# Editing a nanobody against a Weissella capsid protein

Our target is a capsid protein from Weissella: MNNDNFLEQLQRSLNNNLELPLQVKRTFLTDEPSIALFPVPGGGVTTEYWDGTKDMDYMWQLMVQVNSAEQAATAMWAIYGYLADDELEVNSSDGSYIFNSMQIQQPTLEGEKNGMIVWSISGTAKLTIENTEE

Our starting nanobody, numbered sequentially along its chain, is: QVQLQESGGGLVQAGGSLRLSCAGSGRTSILDVMAWFRQAPGKEREFVSSINLDDGDIVYRDSVKGRFTIARDNAANAVYLQMNSLKPEDTAVYYCAALSFRYQSEYWGQGTQVTVSS

Computed backbone of the complex, before any changes:
Amino acid sequence: MNNDNFLEQLQRSLNNNLELPLQVKRTFLTDEPSIALFPVPGGGVTTEYWDGTKDMDYMWQLMVQVNSAEQAATAMWAIYGYLADDELEVNSSDGSYIFNSMQIQQPTLEGEKNGMIVWSISGTAKLTIENTEE
Amino acid sequence: QVQLQESGGGLVQAGGSLRLSCAGSGRTSILDVMAWFRQAPGKEREFVSSINLDDGDIVYRDSVKGRFTIARDNAANAVYLQMNSLKPEDTAVYYCAALSFRYQSEYWGQGTQVTVSS
């Protein structure tokens, strides 16, 4: 299962296509202003085909933590609007997966943490992985 | 499993320097990010610095930017935190942490004490 490239491409897609108050980073949740993107449990192979090709769910979460409530909300709704577009493409740069679609949940205002306003959004990327025996 | 061990802590006067080391053992190839956190008595643990092992991206807490440098050791599956111009407010137990995206797991060391006297 080779899904590391997807999260990197999602990060790049957001940073390249949106004007955000901070760059999206694949990293720990922290106590500093940040926009963090990370995988979450619950995904995996959903279908395996005769040729070893697999469909899979890649589940992820993104958290916006900034000091300004206006900036936090503006960033989160821009992210949602970008990811909810039915023409969204988050294509692989190395052929490790085929991007099929994104299922995206409505953003959630989590509240205040360490003087920052925190929003979260979760999604599931529907990917296809071709069998490339390693 | 992954095990992390910090070293290099100690007592230093304000303005001085220390270099912390975090050595990883076990399945360290699964790690994607390594980081330093710190915790002063009676306070919540706070982020200090991180390095993404895949793309080299480095983040610093604002209050340490310019004074602390995180770096990867090519030979030892380790990271360092070079701490210069230390201040009494840097006094804390410093923890090494690591994150695996694939396994969605956090790994933590036991911590090393840094004490900066005025």
């Amino acid at each position: 299962m080779n899904n590391d490239n997807f999260l990197e491409q999602l990060q790049r897609s957001l940073n390249n296509n949106l004007e955000l108050p901070l760059q999206v980073k694949r990293t720990f949740l922290t106590d500093e202003p940040s926009i963090a993107l990370f995988p979450v449990p619950g995904g995996g192979v959903t279908t395996e085909y005769w040729d070893g090709t697999k469909d899979m769910d890649y589940m992820w979460q993104l958290m916006v933590q900034v000091n300004s409530a206006e900036q936090a909300a503006t960033a989160m709704w821009a992210i949602y609007g970008y990811l909810a577009d039915d023409e969204l493409e988050v294509n692989s740069s190395d052929g490790s997966y085929i991007f099929n679609s994104m299922q995206i949940q409505q953003p959630t205002l989590e509240g205040e943490k360490n003087g920052m306003i925190v929003w979260s959004i979760s999604g599931t990327a529907k990917l296809t992985i071709e069998n490339t025996e390693e | 499993q992954v095990q992390l061990q910090e070293s290099g802590g100690g007592l230093v006067q304000a303005g001085g320097s220390l270099r912390l080391s975090c050595a990883g053992s076990g399945r360290t190839s699964i790690l994607d990010v390594m980081a330093w956190f710190r915790q002063a008595p009676g306070k919540e643990r706070e982020f200090v610095s991180s390095i993404n092992l895949d793309d080299g991206d480095i983040v610093y807490r604002d209050s340490v930017k310019g004074r602390f440098t995180i770096a990867r050791d090519n030979a030892a599956n380790a990271v360092y935190l070079q701490m210069n111009s230390l201040k009494p407010e840097d006094t804390a137990v410093y923890y090494c942490a690591a994150l695996s995206f694939r396994y969605q797991s956090e790994y933590w060391g036991q911590g090393t004490q840094v004490t900066v006297s005025s």

Every structure and outcome here comes from computer prediction, and none from a laboratory measurement.

## Round 1: Val33Phe and Leu99Trp

We begin with Val33Phe in the binder's CDR1 loop and Leu99Trp in CDR3, a pair predicted to be harmful. Both larger side chains still meet the target's Phe28. But binder Ala35 loses that ring, and binder Asn52 and Asp54 let go of target Arg26. Perhaps the added bulk displaces them. The starting design remains our reference, the best so far.

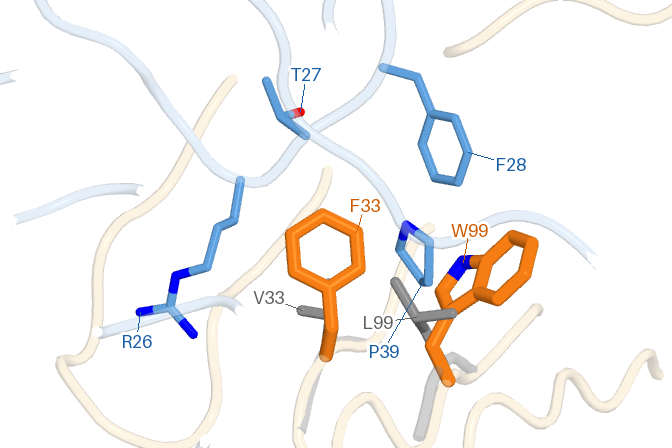
Val33Phe and Leu99Trp near target Arg26, Thr27, Phe28 and Pro39, with old side chains gray, new ones orange and target residues blue. In every panel, a dashed line is a polar contact in that particular model; some don't hold up in repeat predictions, and the text doesn't count them.

## Round 2: Val33Gly and Leu99Tyr

At the same positions, Val33Gly with Leu99Tyr is predicted to be very harmful. Valine and leucine both rest against target Phe28, whereas the variant cannot be placed reliably. Losing their nonpolar fit may matter, though we cannot apportion the blame.

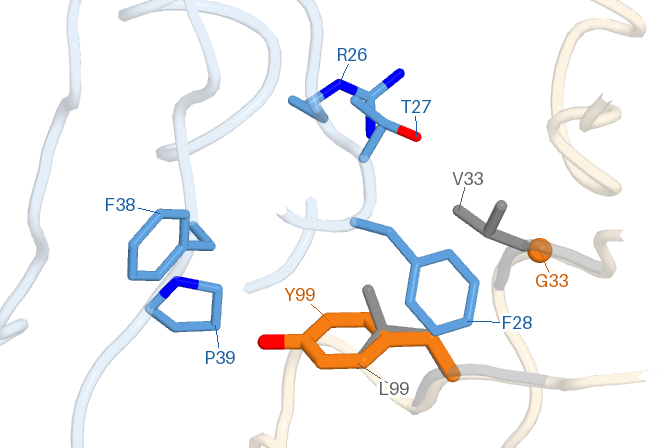
Val33Gly and Leu99Tyr laid onto the reference pose, near target Thr27 and Phe28.

## Round 3: Ile58Pro

Ile58Pro, in CDR2, comes out as very harmful in the prediction. The isoleucine has no consistent target contact, so contacts don't explain why the pose becomes uncertain. Proline restricts the backbone and may distort the nanobody itself.

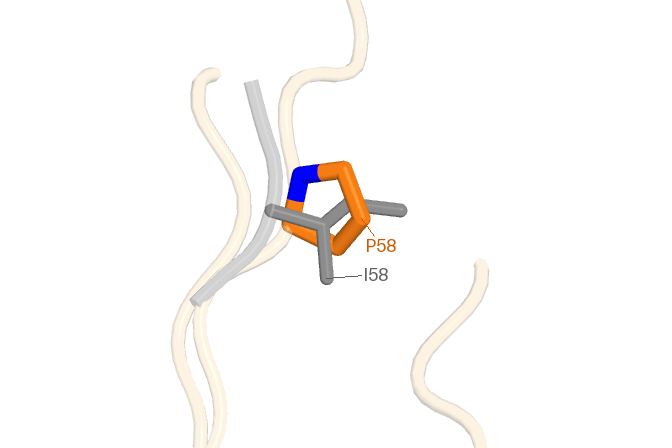
Ile58Pro laid onto the reference pose, with no target residue close enough to draw.

## Round 4: Phe101Ile

Now take Phe101Ile in CDR3, which is predicted to be harmful. The phenylalanine lies against target Leu7, Arg26 and Pro39; with isoleucine, no dependable arrangement emerges. Being hydrophobic is apparently not enough, and the ring's breadth may count.

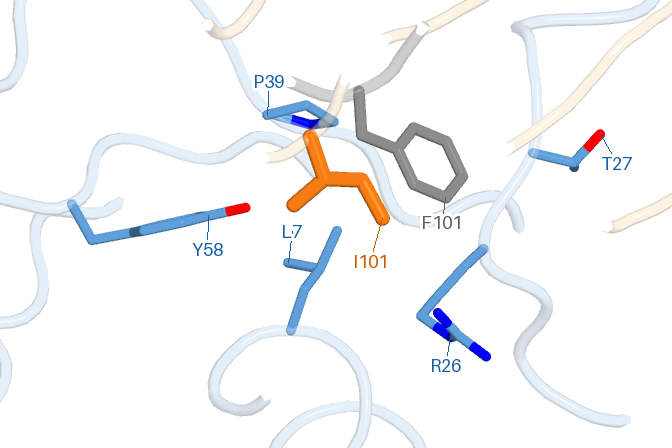
Phe101Ile among target Leu7, Arg26, Pro39 and Tyr58.

## Round 5: Leu99Asn

Leu99Asn is predicted to be harmful. Leucine covers target Thr27 and Phe28, and with asparagine the binder's placement is unclear. The two are similar in size, so the likely problem is a polar amide on a nonpolar surface.

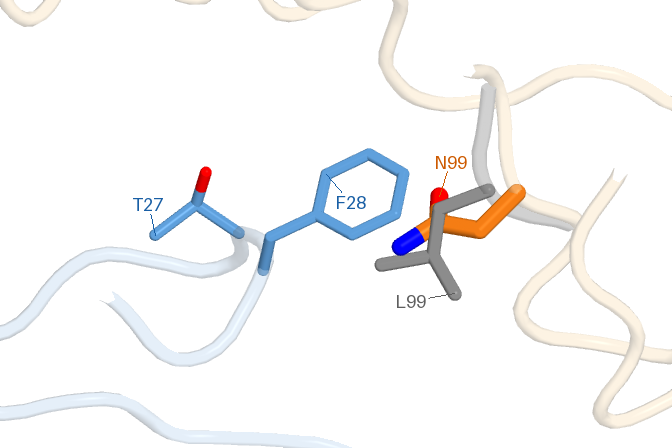
Leu99Asn beside target Thr27 and Phe28.

## Round 6: Phe101Ser

For Phe101Ser, the predicted effect is harmful. Serine keeps target Leu7 and makes a backbone hydrogen bond to target Tyr58, while binder Ser50 gains a hydrogen bond to target Thr27. Yet the ring's contacts with target Arg26 and Pro39 disappear, and the new bonds seemingly cannot compensate.

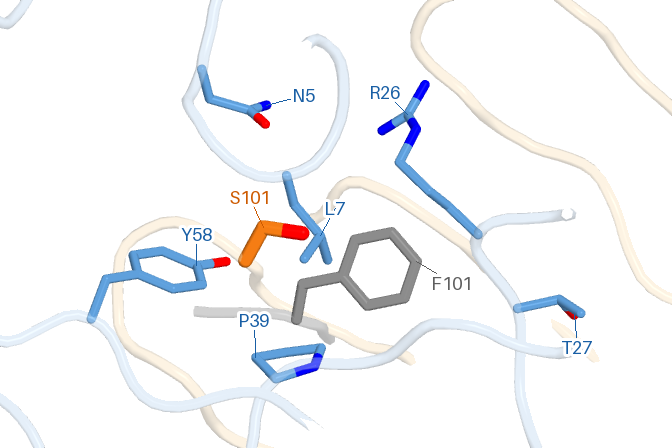
Phe101Ser with target Leu7, Arg26, Thr27, Pro39 and Tyr58.

## Round 7: Asp54Tyr and Ala97Leu

Together, Asp54Tyr in CDR2 and Ala97Leu in CDR3 are predicted to be very harmful. Asp54 forms a salt bridge with target Arg26, despite the nearby negative charge of target Glu8, and Ala97 touches target Phe28. The variant has no trustworthy pose. The lost charge, crowding at the ring, or both could be responsible.

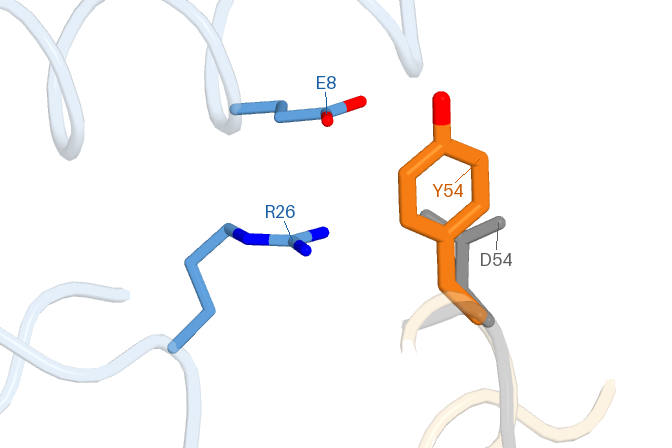
Asp54Tyr laid onto the reference pose, near target Glu8 and Arg26.

## Round 8: Asn52Asp

Asn52Asp, in CDR2, is predicted to be helpful and gives us a new reference. Look at the contacts, though: asparagine's hydrogen bond to the backbone of target Arg26 goes, as does binder Asp54's salt bridge, and the new aspartate finds no steady partner. Meanwhile, binder Gln104 trades contact with target Pro39 for a hydrogen bond to the backbone of target Met59. The binder may settle differently, but the contacts don't clearly explain the gain.

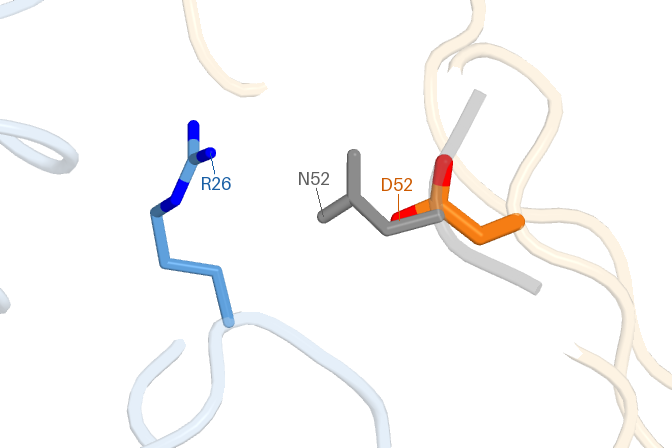
Asn52Asp beside target Arg26.

## Round 9: Arg102Lys and Ser105Gly

Next come Arg102Lys and Ser105Gly in CDR3, jointly predicted to be helpful, and we carry both forward. Position 102 goes from grazing target Thr132 to grazing Tyr58, and position 105 still only brushes target Pro39. Binder Leu99, however, now reaches target Phe38. The loop may fit more closely, though neither edit can claim that alone.

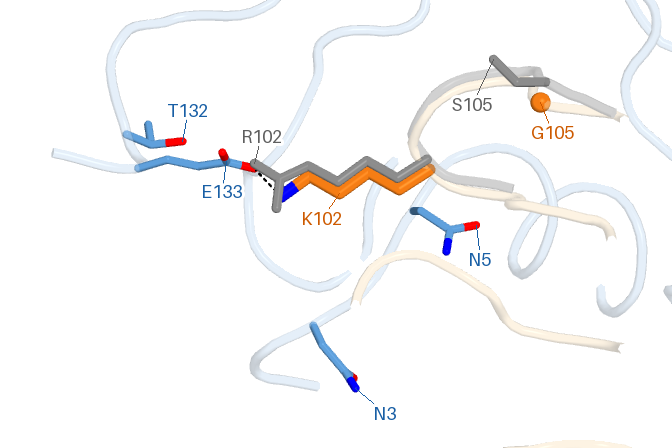
Arg102Lys and Ser105Gly with target Asn3, Asn5, Thr132 and Glu133.

## Round 10: Asp57Ile and Leu99Asp

Combining Asp57Ile in CDR2 with Leu99Asp is predicted to be very harmful. No convincing complex emerges. One edit removes the charge that pairs with target Lys25; the other puts a charge where leucine meets target Thr27, Phe28 and Phe38. Either could be costly.

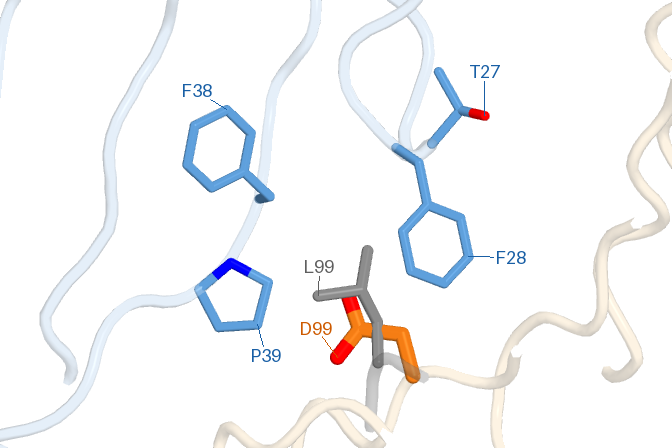
Leu99Asp near target Thr27, Phe28, Phe38 and Pro39.

## Round 11: Asp57Glu

Asp57Glu is predicted to be harmless, with about the same result as the reference. Glutamate preserves the salt bridge to target Lys25, suggesting that charge matters more here than length. We keep the aspartate.

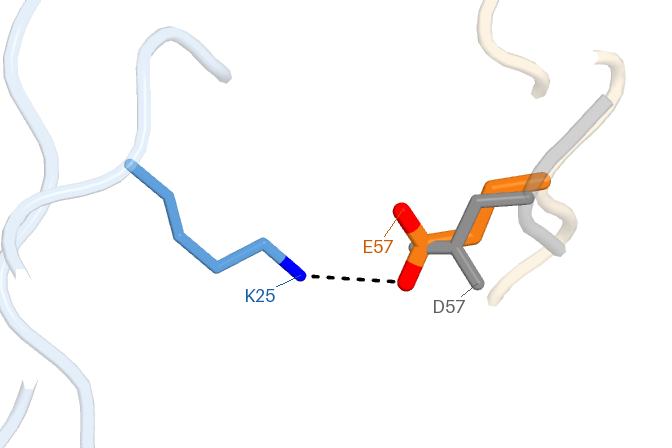
Asp57Glu beside target Lys25.

## Round 12: Ala35Val

Back in CDR1, the prediction for Ala35Val is very harmful. Alanine's methyl group sits against target Phe28, and with valine the binder has no well-defined position. There is probably no room for a branched side chain.

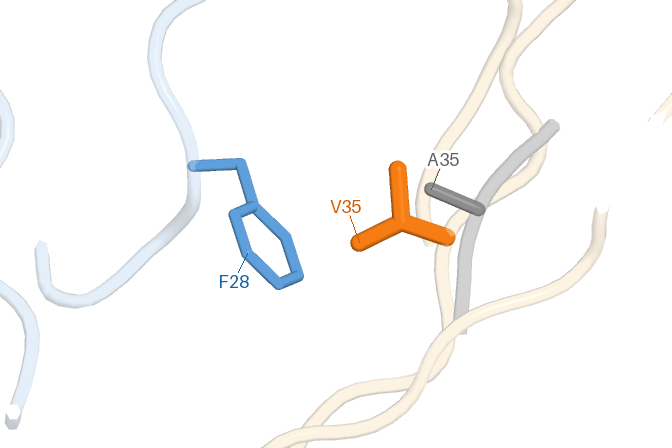
Ala35Val beside target Phe28.

## Round 13: Glu106Gln

Glu106Gln, in CDR3, is predicted to be helpful and joins the reference. Glutamate only skims target Phe38 and Pro39. Glutamine forms a hydrogen bond to that proline's backbone, and binder Leu99 now touches the proline too. Plausibly, the amide offers the backbone carbonyl a donor that a carboxylate lacks.

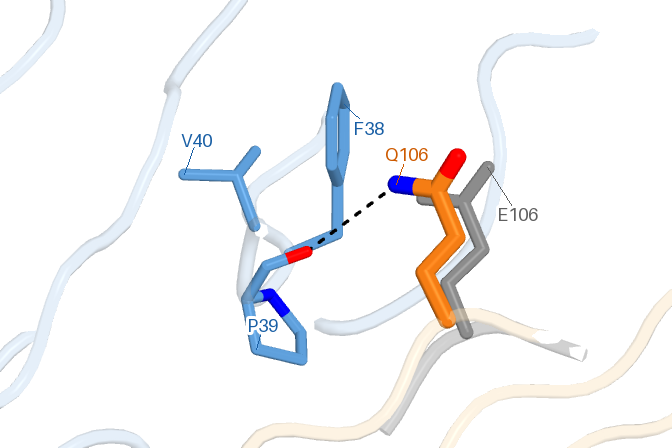
Glu106Gln with target Phe38, Pro39 and Val40.

## Round 14: Ser100Met and Gln106Trp

Staying in CDR3, Ser100Met with Gln106Trp is predicted to be very harmful. Methionine, like serine, hardly reaches target Pro39. Tryptophan gives up glutamine's hydrogen bond without finding another partner, and binder Leu99 loses target Phe38 and Pro39. Those losses may explain the result, but we cannot separate the edits.

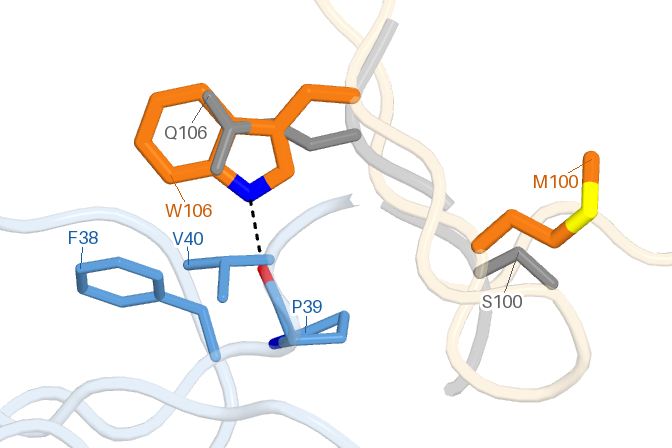
Ser100Met and Gln106Trp near target Phe38, Pro39 and Val40.

## Round 15: Gly105Lys

Gly105Lys is predicted to be harmful. Both residues make only glancing contact with target Pro39, but binder Leu99 again loses target Phe38 and Pro39. As in the previous round, binder Arg61 gains a salt bridge to target Asp31 while binder Asp62 approaches the like-charged target Glu32. Glycine may allow a loop shape that serine and lysine disfavor.

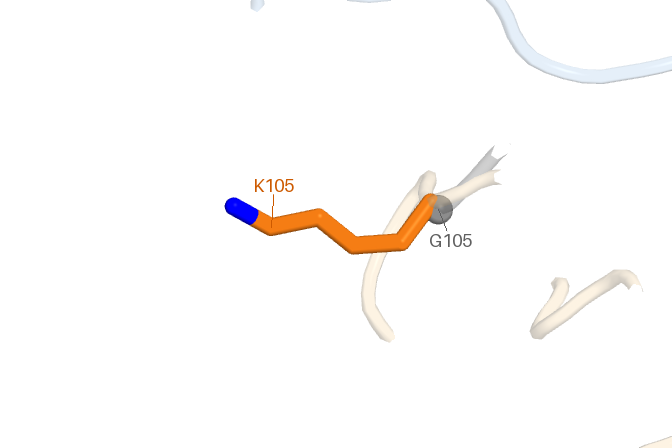
Gly105Lys, with no target residue close enough to draw.

## What this target wants

Our best design carries Asn52Asp, Arg102Lys, Ser105Gly and Glu106Gln, and is predicted to be far better than the start, with a confidently modelled interface: QVQLQESGGGLVQAGGSLRLSCAGSGRTSILDVMAWFRQAPGKEREFVSSIDLDDGDIVYRDSVKGRFTIARDNAANAVYLQMNSLKPEDTAVYYCAALSFKYQGQYWGQGTQVTVSS

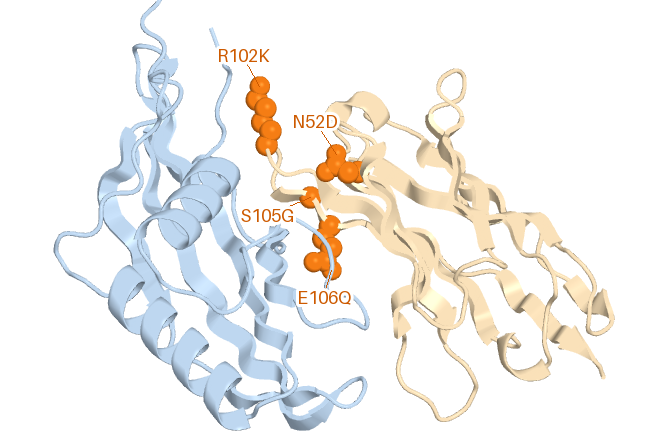
The final complex, with the target pale blue, the binder pale orange and the changed side chains as orange spheres.

So what do the predictions favor? First, a snug nonpolar seat for target Phe28, made by binder Val33, Ala35, Phe37, Ala97 and Leu99. Keep position 35 small, and probably 97. Keep leucine at 99, and the phenylalanine at 101 against target Leu7, Arg26 and Pro39.

Second, they favor a CDR3 that reaches the target's backbone, with Gln104 bonding to target Asp57, Gln106 bonding to target Pro39, and glycine between them. An acidic side chain at binder position 57 suits target Lys25. In the framework, Phe47 meets target Thr30, Arg61 and Asp62 meet target Asp31, and Lys65 pairs with target Glu32, though no round tests these.

Finally, they argue against extra bulk around target Phe28 and, on the binder, against polar residues at 99, losing the ring at 101, lysine at 105 and proline at 58.